# Fitting a Nanobody to an Acyl Carrier Protein

A surface that mixes oily and acidic side chains poses a chemical problem: a binder must shield the nonpolar groups from water without stranding a carboxylate away from solvent or a polar partner. The acyl carrier protein of Streptomyces cellostaticus presents such a site, with valines, leucines and phenylalanines lying among aspartates and a glutamate. All structures and effects on binding here are computed, and none has been tested by experiment.

Target sequence: MSVDNVEQPCWDEKFDSVLRQILPELPAVTPEIWDRELRALGLNSVKMVELLLRLETAYGTTLFDDDLDHRHFSTPRTMWDFVARRVNLDAAK

Starting nanobody: QVQLVESGGGSVQAGGSLRLSCAASGYTHNILLMAWFRQAPGKGDERVAVIITPAGRTNYADSVKGRFTISQDNAKNTVYLQMNSLKPEDTALYYCASSYFVFSRNGYENWGQGTQVTVSS

Folding the sequences together gives this model.
């Protein structure tokens, strides 16, 4: 069986929902896809803009600022890490 | 390539307003960002405003929030910077930039030559 409970993505359900809205053909979330290139999963420049803006709305945070870097969009995990970090920073004020 | 031409600079007294324009021409249909930068004497470049052109999403430097507004013409490749409540420290060369990517830290591919704004006390 899986370790701990069930195989869960490294991100929360809100992030998973937004990601699947942008990439509806995304395979079932397994450890294999967490570090897959988002470009290889179908994220183009227009979808990057939409993903960014939907995440801002979903989490009530600012992601589009001077710190935005192409590496944040490399994989689902790096994008989640960026979002989670910004949410934590907002909570700390 | 893209050419960016700024206009609307000039001299104004503190508390006044100016409206800058940045017209883009050439290969413009894939532009995702347009931004305004400024360079004051003895200082580095500061991005004062940016817009994601397809969506109209904006961001501002803290130094200009509430005073400056970036906007775009829906039918054109032109962005504007409305500058209100101008202060002497807003004196700078203002120039626009465009990018085909949403990533601000990766830089901008096209730059204008700039338009001077001088704010006197």
């Amino acid at each position: 069986m899986s370790v701990d409970n069930v195989e869960q993505p490294c991100w929360d359900e809100k992030f998973d929902s937004v990601l699947r809205q942008i990439l509806p053909e995304l395979p079932a979330v397994t450890p294999e896809i967490w570090d897959r290139e988002l470009r290889a999963l179908g994220l183009n420049s227009v979808k990057m803009v939409e993903l960014l803006l939907r995440l801002e709305t979903a989490y009530g945070t600012t992601l589009f600022d001077d710190d935005l870097d192409h590496r944040h969009f490399s994989t689902p995990r790096t994008m989640w890490d960026f979002v989670a970090r910004r949410v934590n920073l907002d909570a700390a004020k | 390539q893209v050419q960016l031409v700024e206009s609307g600079g000039g001299s104004v007294q503190a508390g006044g307003s100016l409206r800058l324009s940045c017209a883009a021409s050439g290969y413009t249909h894939n532009i995702l960002l347009m931004a305004w930068f400024r360079q004051a004497p003895g200082k580095g470049d500061e991005r004062v405003a940016v817009i994601i052109t397809p969506a109209g999403r904006t961001n501002y430097a803290d130094s200009v929030k509430g005073r400056f507004t970036i906007s775009q013409d829906n039918a054109k490749n032109t962005v504007y910077l409305q500058m209100n409540s101008l202060k002497p420290e807003d004196t700078a060369l203002y120039y626009c930039a465009s990018s085909y990517f949403v990533f601000s830290r990766n830089g901008y591919e096209n730059w204008g030559q700039g338009t001077q704004v001088t704010v006197s006390s």

Numbering runs sequentially along each chain, not by an antibody scheme. In the starting model, binder L33, V50, I52, R57, N59 and V102 surround target F64, a loop residue. Binder R47 and R57 form salt bridges with target D66 and E56, respectively, while the binder's CDR3 loop reaches target H70 and F73. Each round mutates the incumbent, the best design so far, and is compared with it.

## Round 1: R57V/R105L

Predicted affinity falls with R57V/R105L. Binder R57, in CDR2, lies against target L53 and F64 and pairs with E56; binder R105, in CDR3, hydrogen-bonds to the backbone of target D66. Both replacements remove a positive charge beside an acidic surface. The variant cannot be placed reliably, and the cost cannot be divided between the mutations.

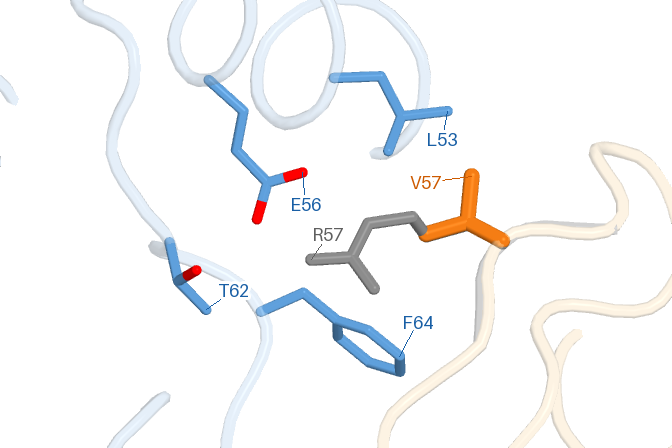
R57V near target L53, E56 and F64, overlaid on the earlier pose, with the old side chain gray, the new one orange and target residues blue. Here and below, any dashes link polar atoms that lie close in one sampled model; the text follows the consensus of the predictions, so the two can differ.

## Round 2: N59K/R105P

The calculation disfavors N59K/R105P. Binder N59, in CDR2, hydrogen-bonds to the backbone of target F64 and touches F64 and D65. Lysine may be too long to keep that bond, while proline cannot donate the one R105 makes to target D66. No dependable pose emerges to test either idea.

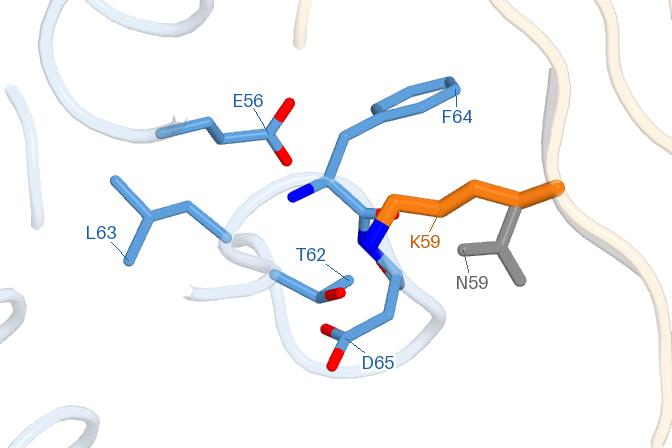
N59K near target F64 and D65, overlaid on the earlier pose.

## Round 3: R57K/N59D

R57K/N59D is predicted to be deleterious, conservative though it looks. Lysine keeps the charge that faces target E56 but lacks arginine's broad guanidinium group. Aspartate keeps asparagine's shape but brings a negative charge toward target D65. Either change could be responsible, and the variant's position is uncertain.

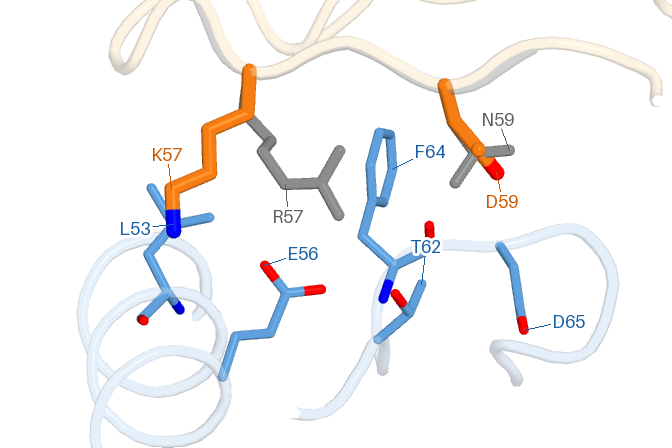
R57K/N59D near target E56, F64 and D65, overlaid on the earlier pose.

## Round 4: L33M/R57T

L33M/R57T is predicted to be harmful. Binder L33, in CDR1, rests on target F64, and methionine offers a more flexible substitute. Threonine is short and uncharged, so it probably cannot replace the link from R57 to target E56. The model settles on no clear arrangement, and the starting design remains the incumbent.

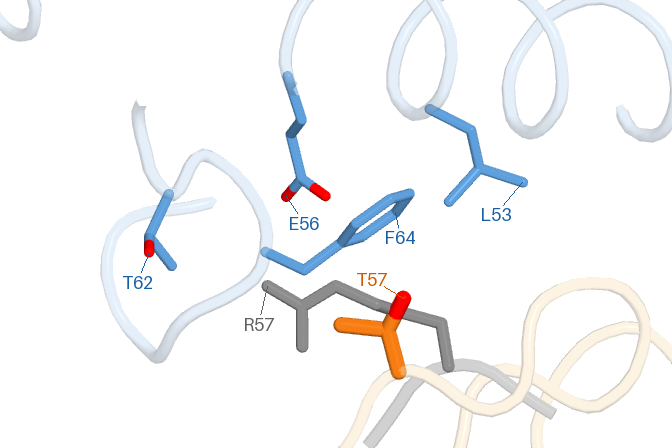
R57T with target L53, E56, T62 and F64.

## Round 5: V102L

With V102L, predicted affinity rises. Valine at this CDR3 position touches target V49 and F64, whereas leucine meets M48 and V49 on the target helix. The extra carbon and more distant branch point plausibly let it settle further into this nonpolar patch. V102L is carried forward.

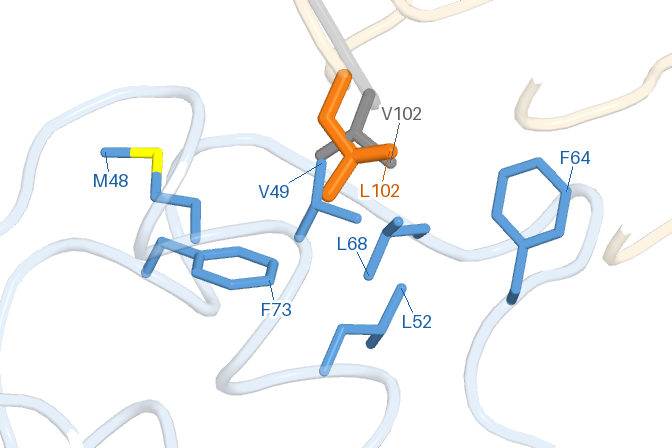
V102L among target M48, V49, F64, L68 and F73.

## Round 6: L102F/S104H

L102F/S104H is strongly disfavored by the calculation. Binder L102 sits against target M48 and V49, and binder S104 only grazes target L68. Two rigid rings may crowd CDR3 where smaller side chains fit, although no trustworthy pose is available to show a clash.

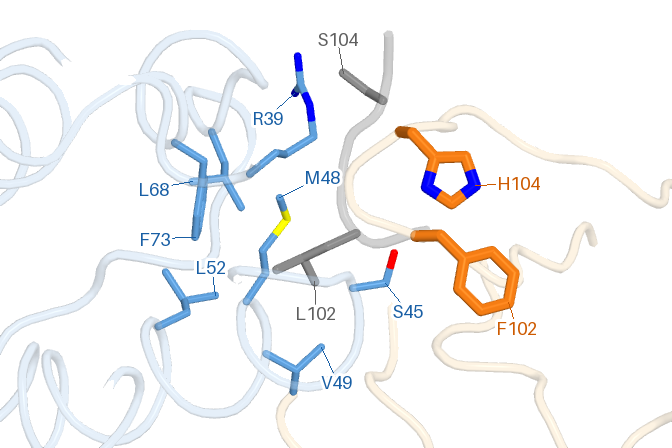
L102F/S104H near target M48, V49 and L68, overlaid on the earlier pose.

## Round 7: Y100R/F101P

Y100R/F101P sends predicted affinity sharply down and leaves the binding mode unresolved. Contacts do not explain this: binder Y100 merely brushes target S45, and F101 has no lasting partner. Losing two aromatic rings, or restricting the backbone with proline, might distort CDR3 and displace neighboring L102.

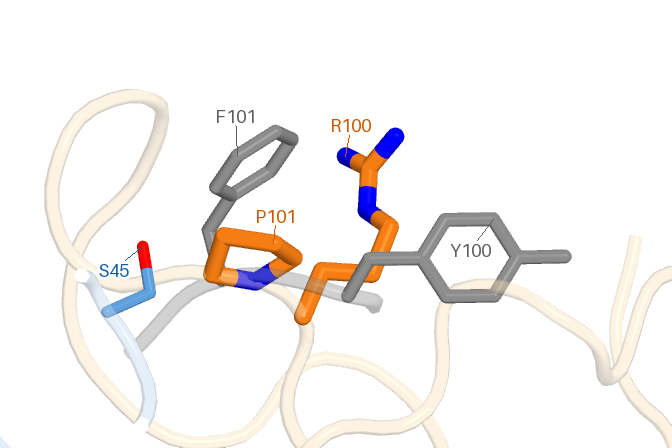
Y100R/F101P with target S45.

## Round 8: I52V

I52V is predicted to be highly deleterious. Binder I52, in CDR2, spans target V49 and F64, and the valine variant cannot be positioned with confidence. Valine has the same branching but one less carbon, which suggests that isoleucine's full length is needed to fill the space between the target's helix and loop.

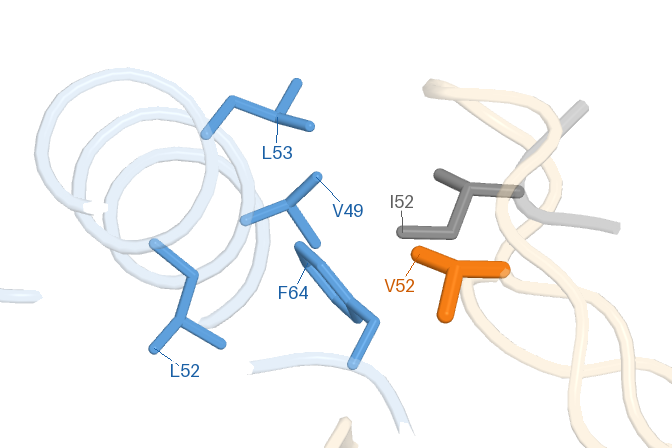
I52V beside target V49, L52, L53 and F64.

## Round 9: F103L

F103L is predicted to be neutral. The CDR3 phenylalanine contacts target M48, D69, H70 and F73, whereas leucine only skims L68. Meanwhile binder R105 gains a salt bridge to target D66, which may offset the lost packing. The incumbent keeps F103.

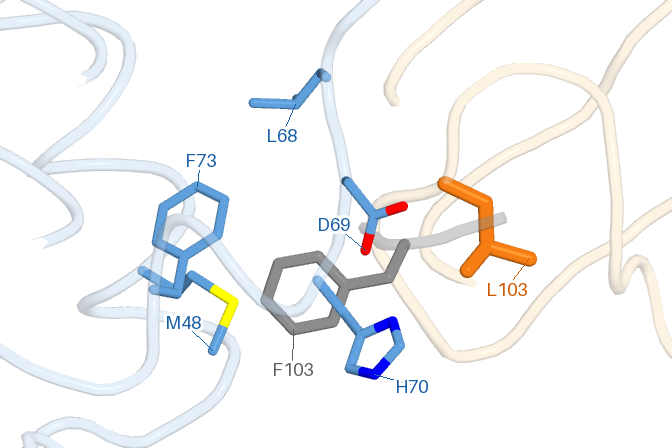
F103L with target M48, L68, D69, H70 and F73.

## Round 10: R57V

On its own, R57V lowers predicted affinity and yields no reliable pose. Valine can neither pair with target E56 nor, presumably, reach across L53 and F64 as arginine's long side chain does. This mutation could therefore account for the result of round 1, leaving the effect of R105L open.

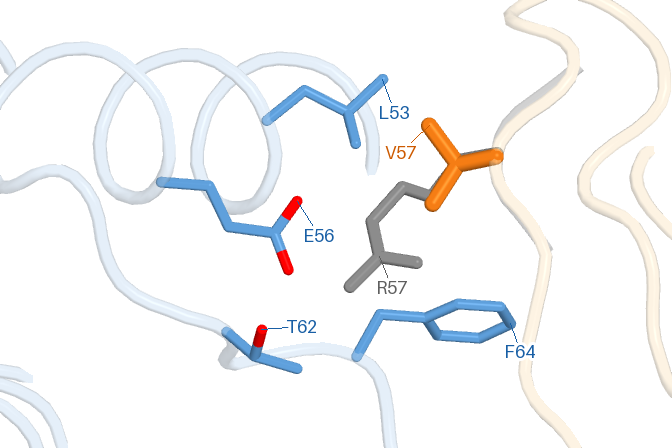
R57V near target L53, E56 and F64, overlaid on the earlier pose.

## Round 11: L32H/L33Y

The calculation heavily disfavors L32H/L33Y. In the incumbent, binder L32 lies on target S45 and V49, and L33 on target F64. Rings bearing polar atoms probably suit these largely oily contacts less well than leucines do, but the variant's placement is too uncertain to say which matters.

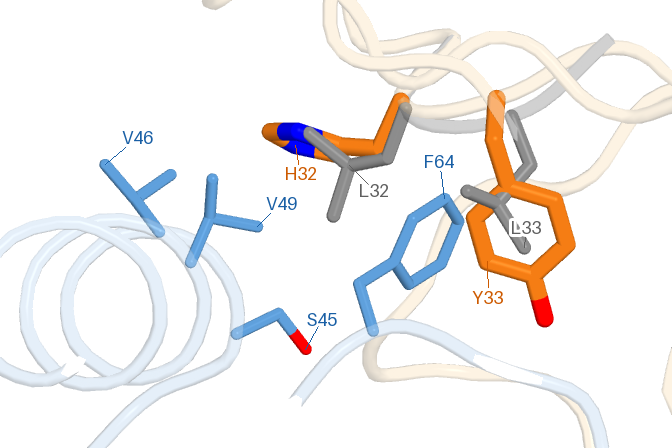
L32H/L33Y near target S45, V49 and F64, overlaid on the earlier pose.

## Round 12: F101L

F101L is predicted to be harmless. Neither side chain holds a steady contact with the target, and a new salt bridge from binder R105 to target D67 brings no net advantage. The ring at 101 thus seems dispensable, pointing to proline or Y100R as the trouble in round 7. The incumbent is unchanged.

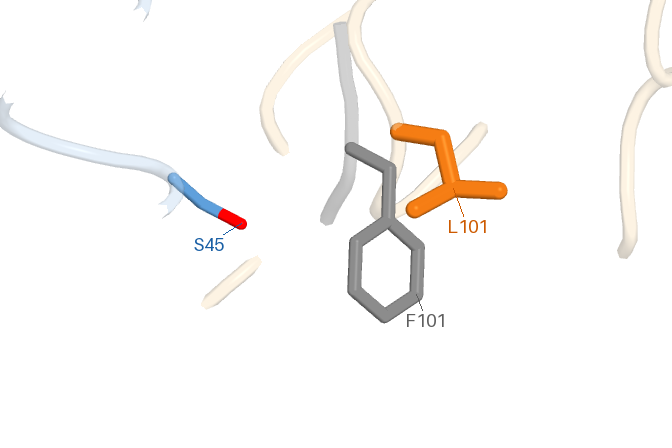
F101L with target S45.

## Round 13: N59T

Predicted affinity falls steeply with N59T, and no convincing complex forms in the model. Threonine is polar too, but its hydroxyl sits closer to the main chain than asparagine's amide and may not reach the backbone of target F64. A need for both the reach and the chemistry of that amide would also fit the lysine and aspartate variants.

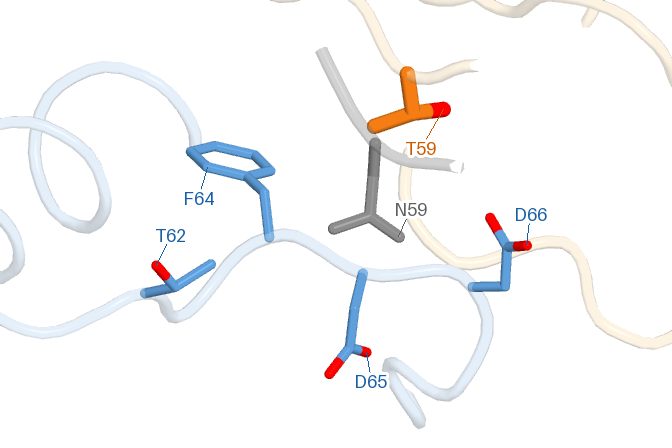
N59T beside target T62, F64, D65 and D66.

## Round 14: P54I/R105L

P54I/R105L is predicted to be beneficial. Binder P54, in CDR2, has no stable target contact, but isoleucine reaches target V46 and V49, extending the nonpolar interface along the helix. Binder R105, which in this incumbent hydrogen-bonds to target H70, gives way to a leucine that rests against H70 instead. Binder L102 also gains target F73. Added hydrophobic contact is a plausible explanation, though neither mutation is isolated. Both enter the incumbent.

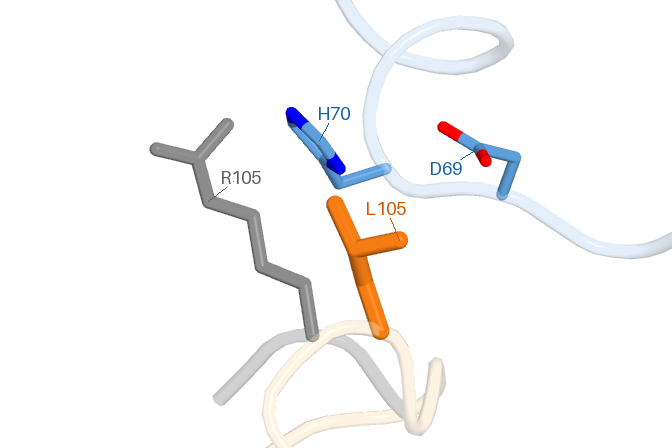
R105L with target D69 and H70.

## Round 15: L33M/L102I

L33M/L102I is predicted to be very harmful. Binder L102 now nestles among target M48, V49, F64, L68 and F73. Isoleucine has the same volume but branches nearer the backbone, like the original valine, and may fit this pocket poorly. Methionine could also disturb the contact of binder position 33 with target F64. The pose is left undetermined.

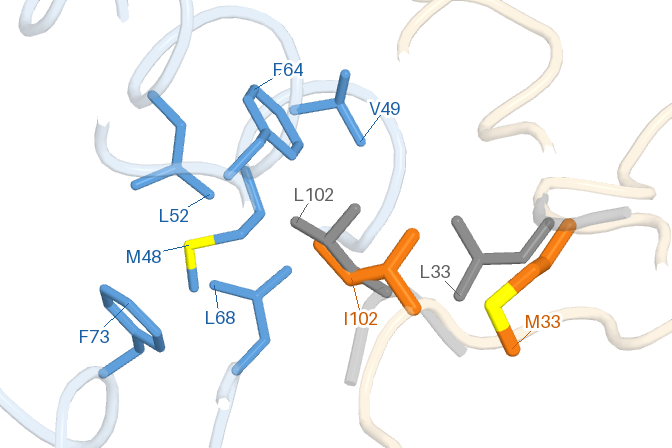
L33M/L102I with target M48, V49, F64, L68 and F73.

## Round 16: L33S/L102Y

L33S/L102Y causes a large fall in predicted affinity, with no credible pose. Serine withdraws most of the nonpolar surface that binder L33 offers target F64, while tyrosine brings a bulky ring and a hydroxyl to the oily pocket around binder L102. A gap at one position and crowding at the other are both plausible.

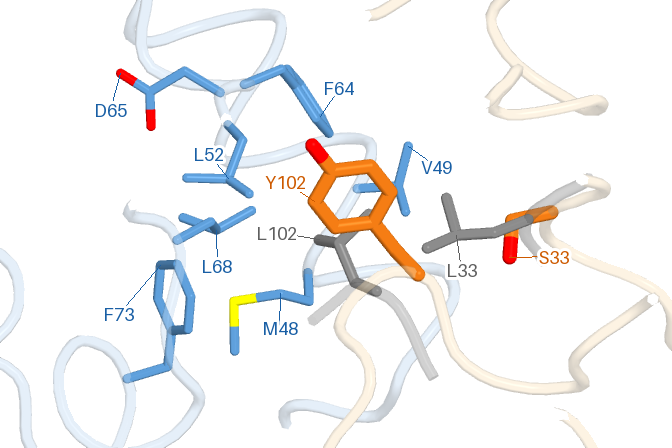
L33S/L102Y with target M48, V49, F64, L68 and F73.

## Round 17: T53P/F103L

The calculation favors T53P/F103L. Binder F103 lies against target D69 and H70; leucine keeps the H70 contact, and its backbone now hydrogen-bonds to that of H70. Binder L105 gains target F64 and D65, while binder N59 loses target D65 and binder L102 loses target V49. Neither threonine nor proline at binder position 53 steadily touches the target, so any contribution there is probably indirect, perhaps through stiffening CDR2.

F103L alone is neutral in round 9, so the predicted gain may come from proline, from the changed surroundings or from the combination. Both mutations are retained.

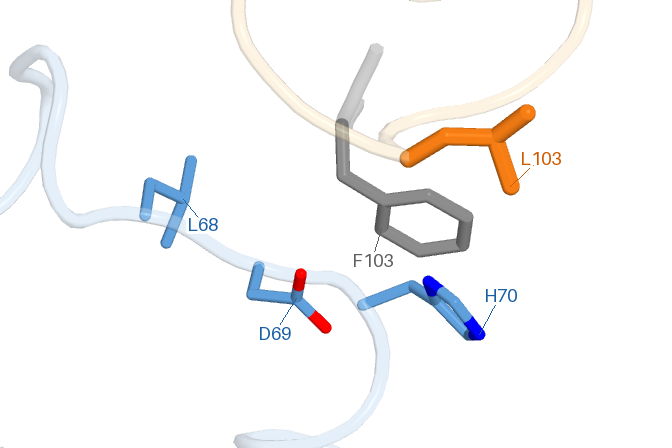
F103L with target L68, D69 and H70.

## Round 18: I52Y/L102W

I52Y/L102W is predicted to be severely deleterious. Tyrosine at binder position 52 keeps target F64 but trades V49 for L68. Tryptophan barely reaches target M48 and F73, where L102 packs against L68 and F73. The nanobody shifts: its L33 and V50 leave target F64 and its R57 leaves target L53, although N59 regains target D65. The larger rings appear to pry the surfaces apart.

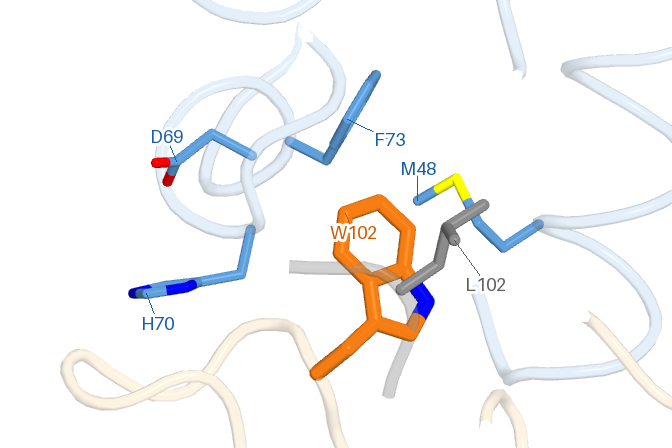
L102W near target M48, H70 and F73, with the old binder overlaid on the new pose.

## The resulting design

The best design is the incumbent from round 17, carrying T53P/P54I/V102L/F103L/R105L. Its predicted affinity is far above that of the start, and its interface is modelled with moderate confidence.

Final nanobody: QVQLVESGGGSVQAGGSLRLSCAASGYTHNILLMAWFRQAPGKGDERVAVIIPIAGRTNYADSVKGRFTISQDNAKNTVYLQMNSLKPEDTALYYCASSYFLLSLNGYENWGQGTQVTVSS

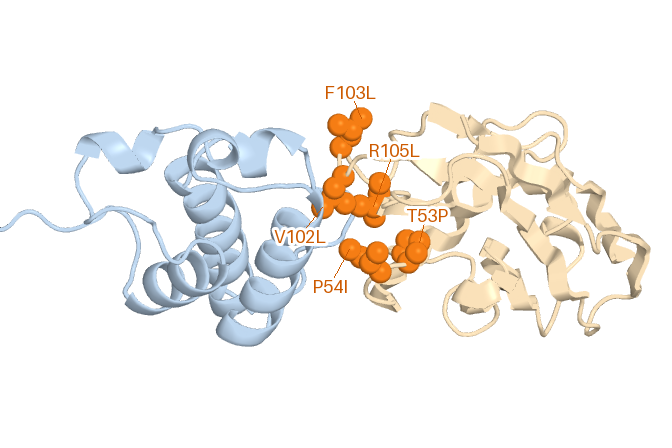
The final complex, with the target pale blue, the binder pale orange and side chains that differ from the start as orange spheres.

## What this target wants from a binder

The predictions favor closely fitted aliphatic side chains around target F64 and V49. Binder L33, V50 and I52 enclose F64, with I54 extending onto target V46 and V49. In CDR3, leucine is preferred at 102, facing target L68 and F73. Binder L103 meets target H70 and L105 lies along target F64, D65 and L68, although their benefit, like that of P53 and I54, appears only in paired mutations.

The calculations also favor keeping particular polar partners: binder R57 for target E56 and binder N59 for the backbone of target F64. The salt bridge from framework R47 to target D66 persists but is never tested by mutation. The changes to avoid, by prediction, are shortening I52, replacing R57 or N59 and, on the evidence of double mutants only, altering L33 or putting aromatic rings at 52 or 102.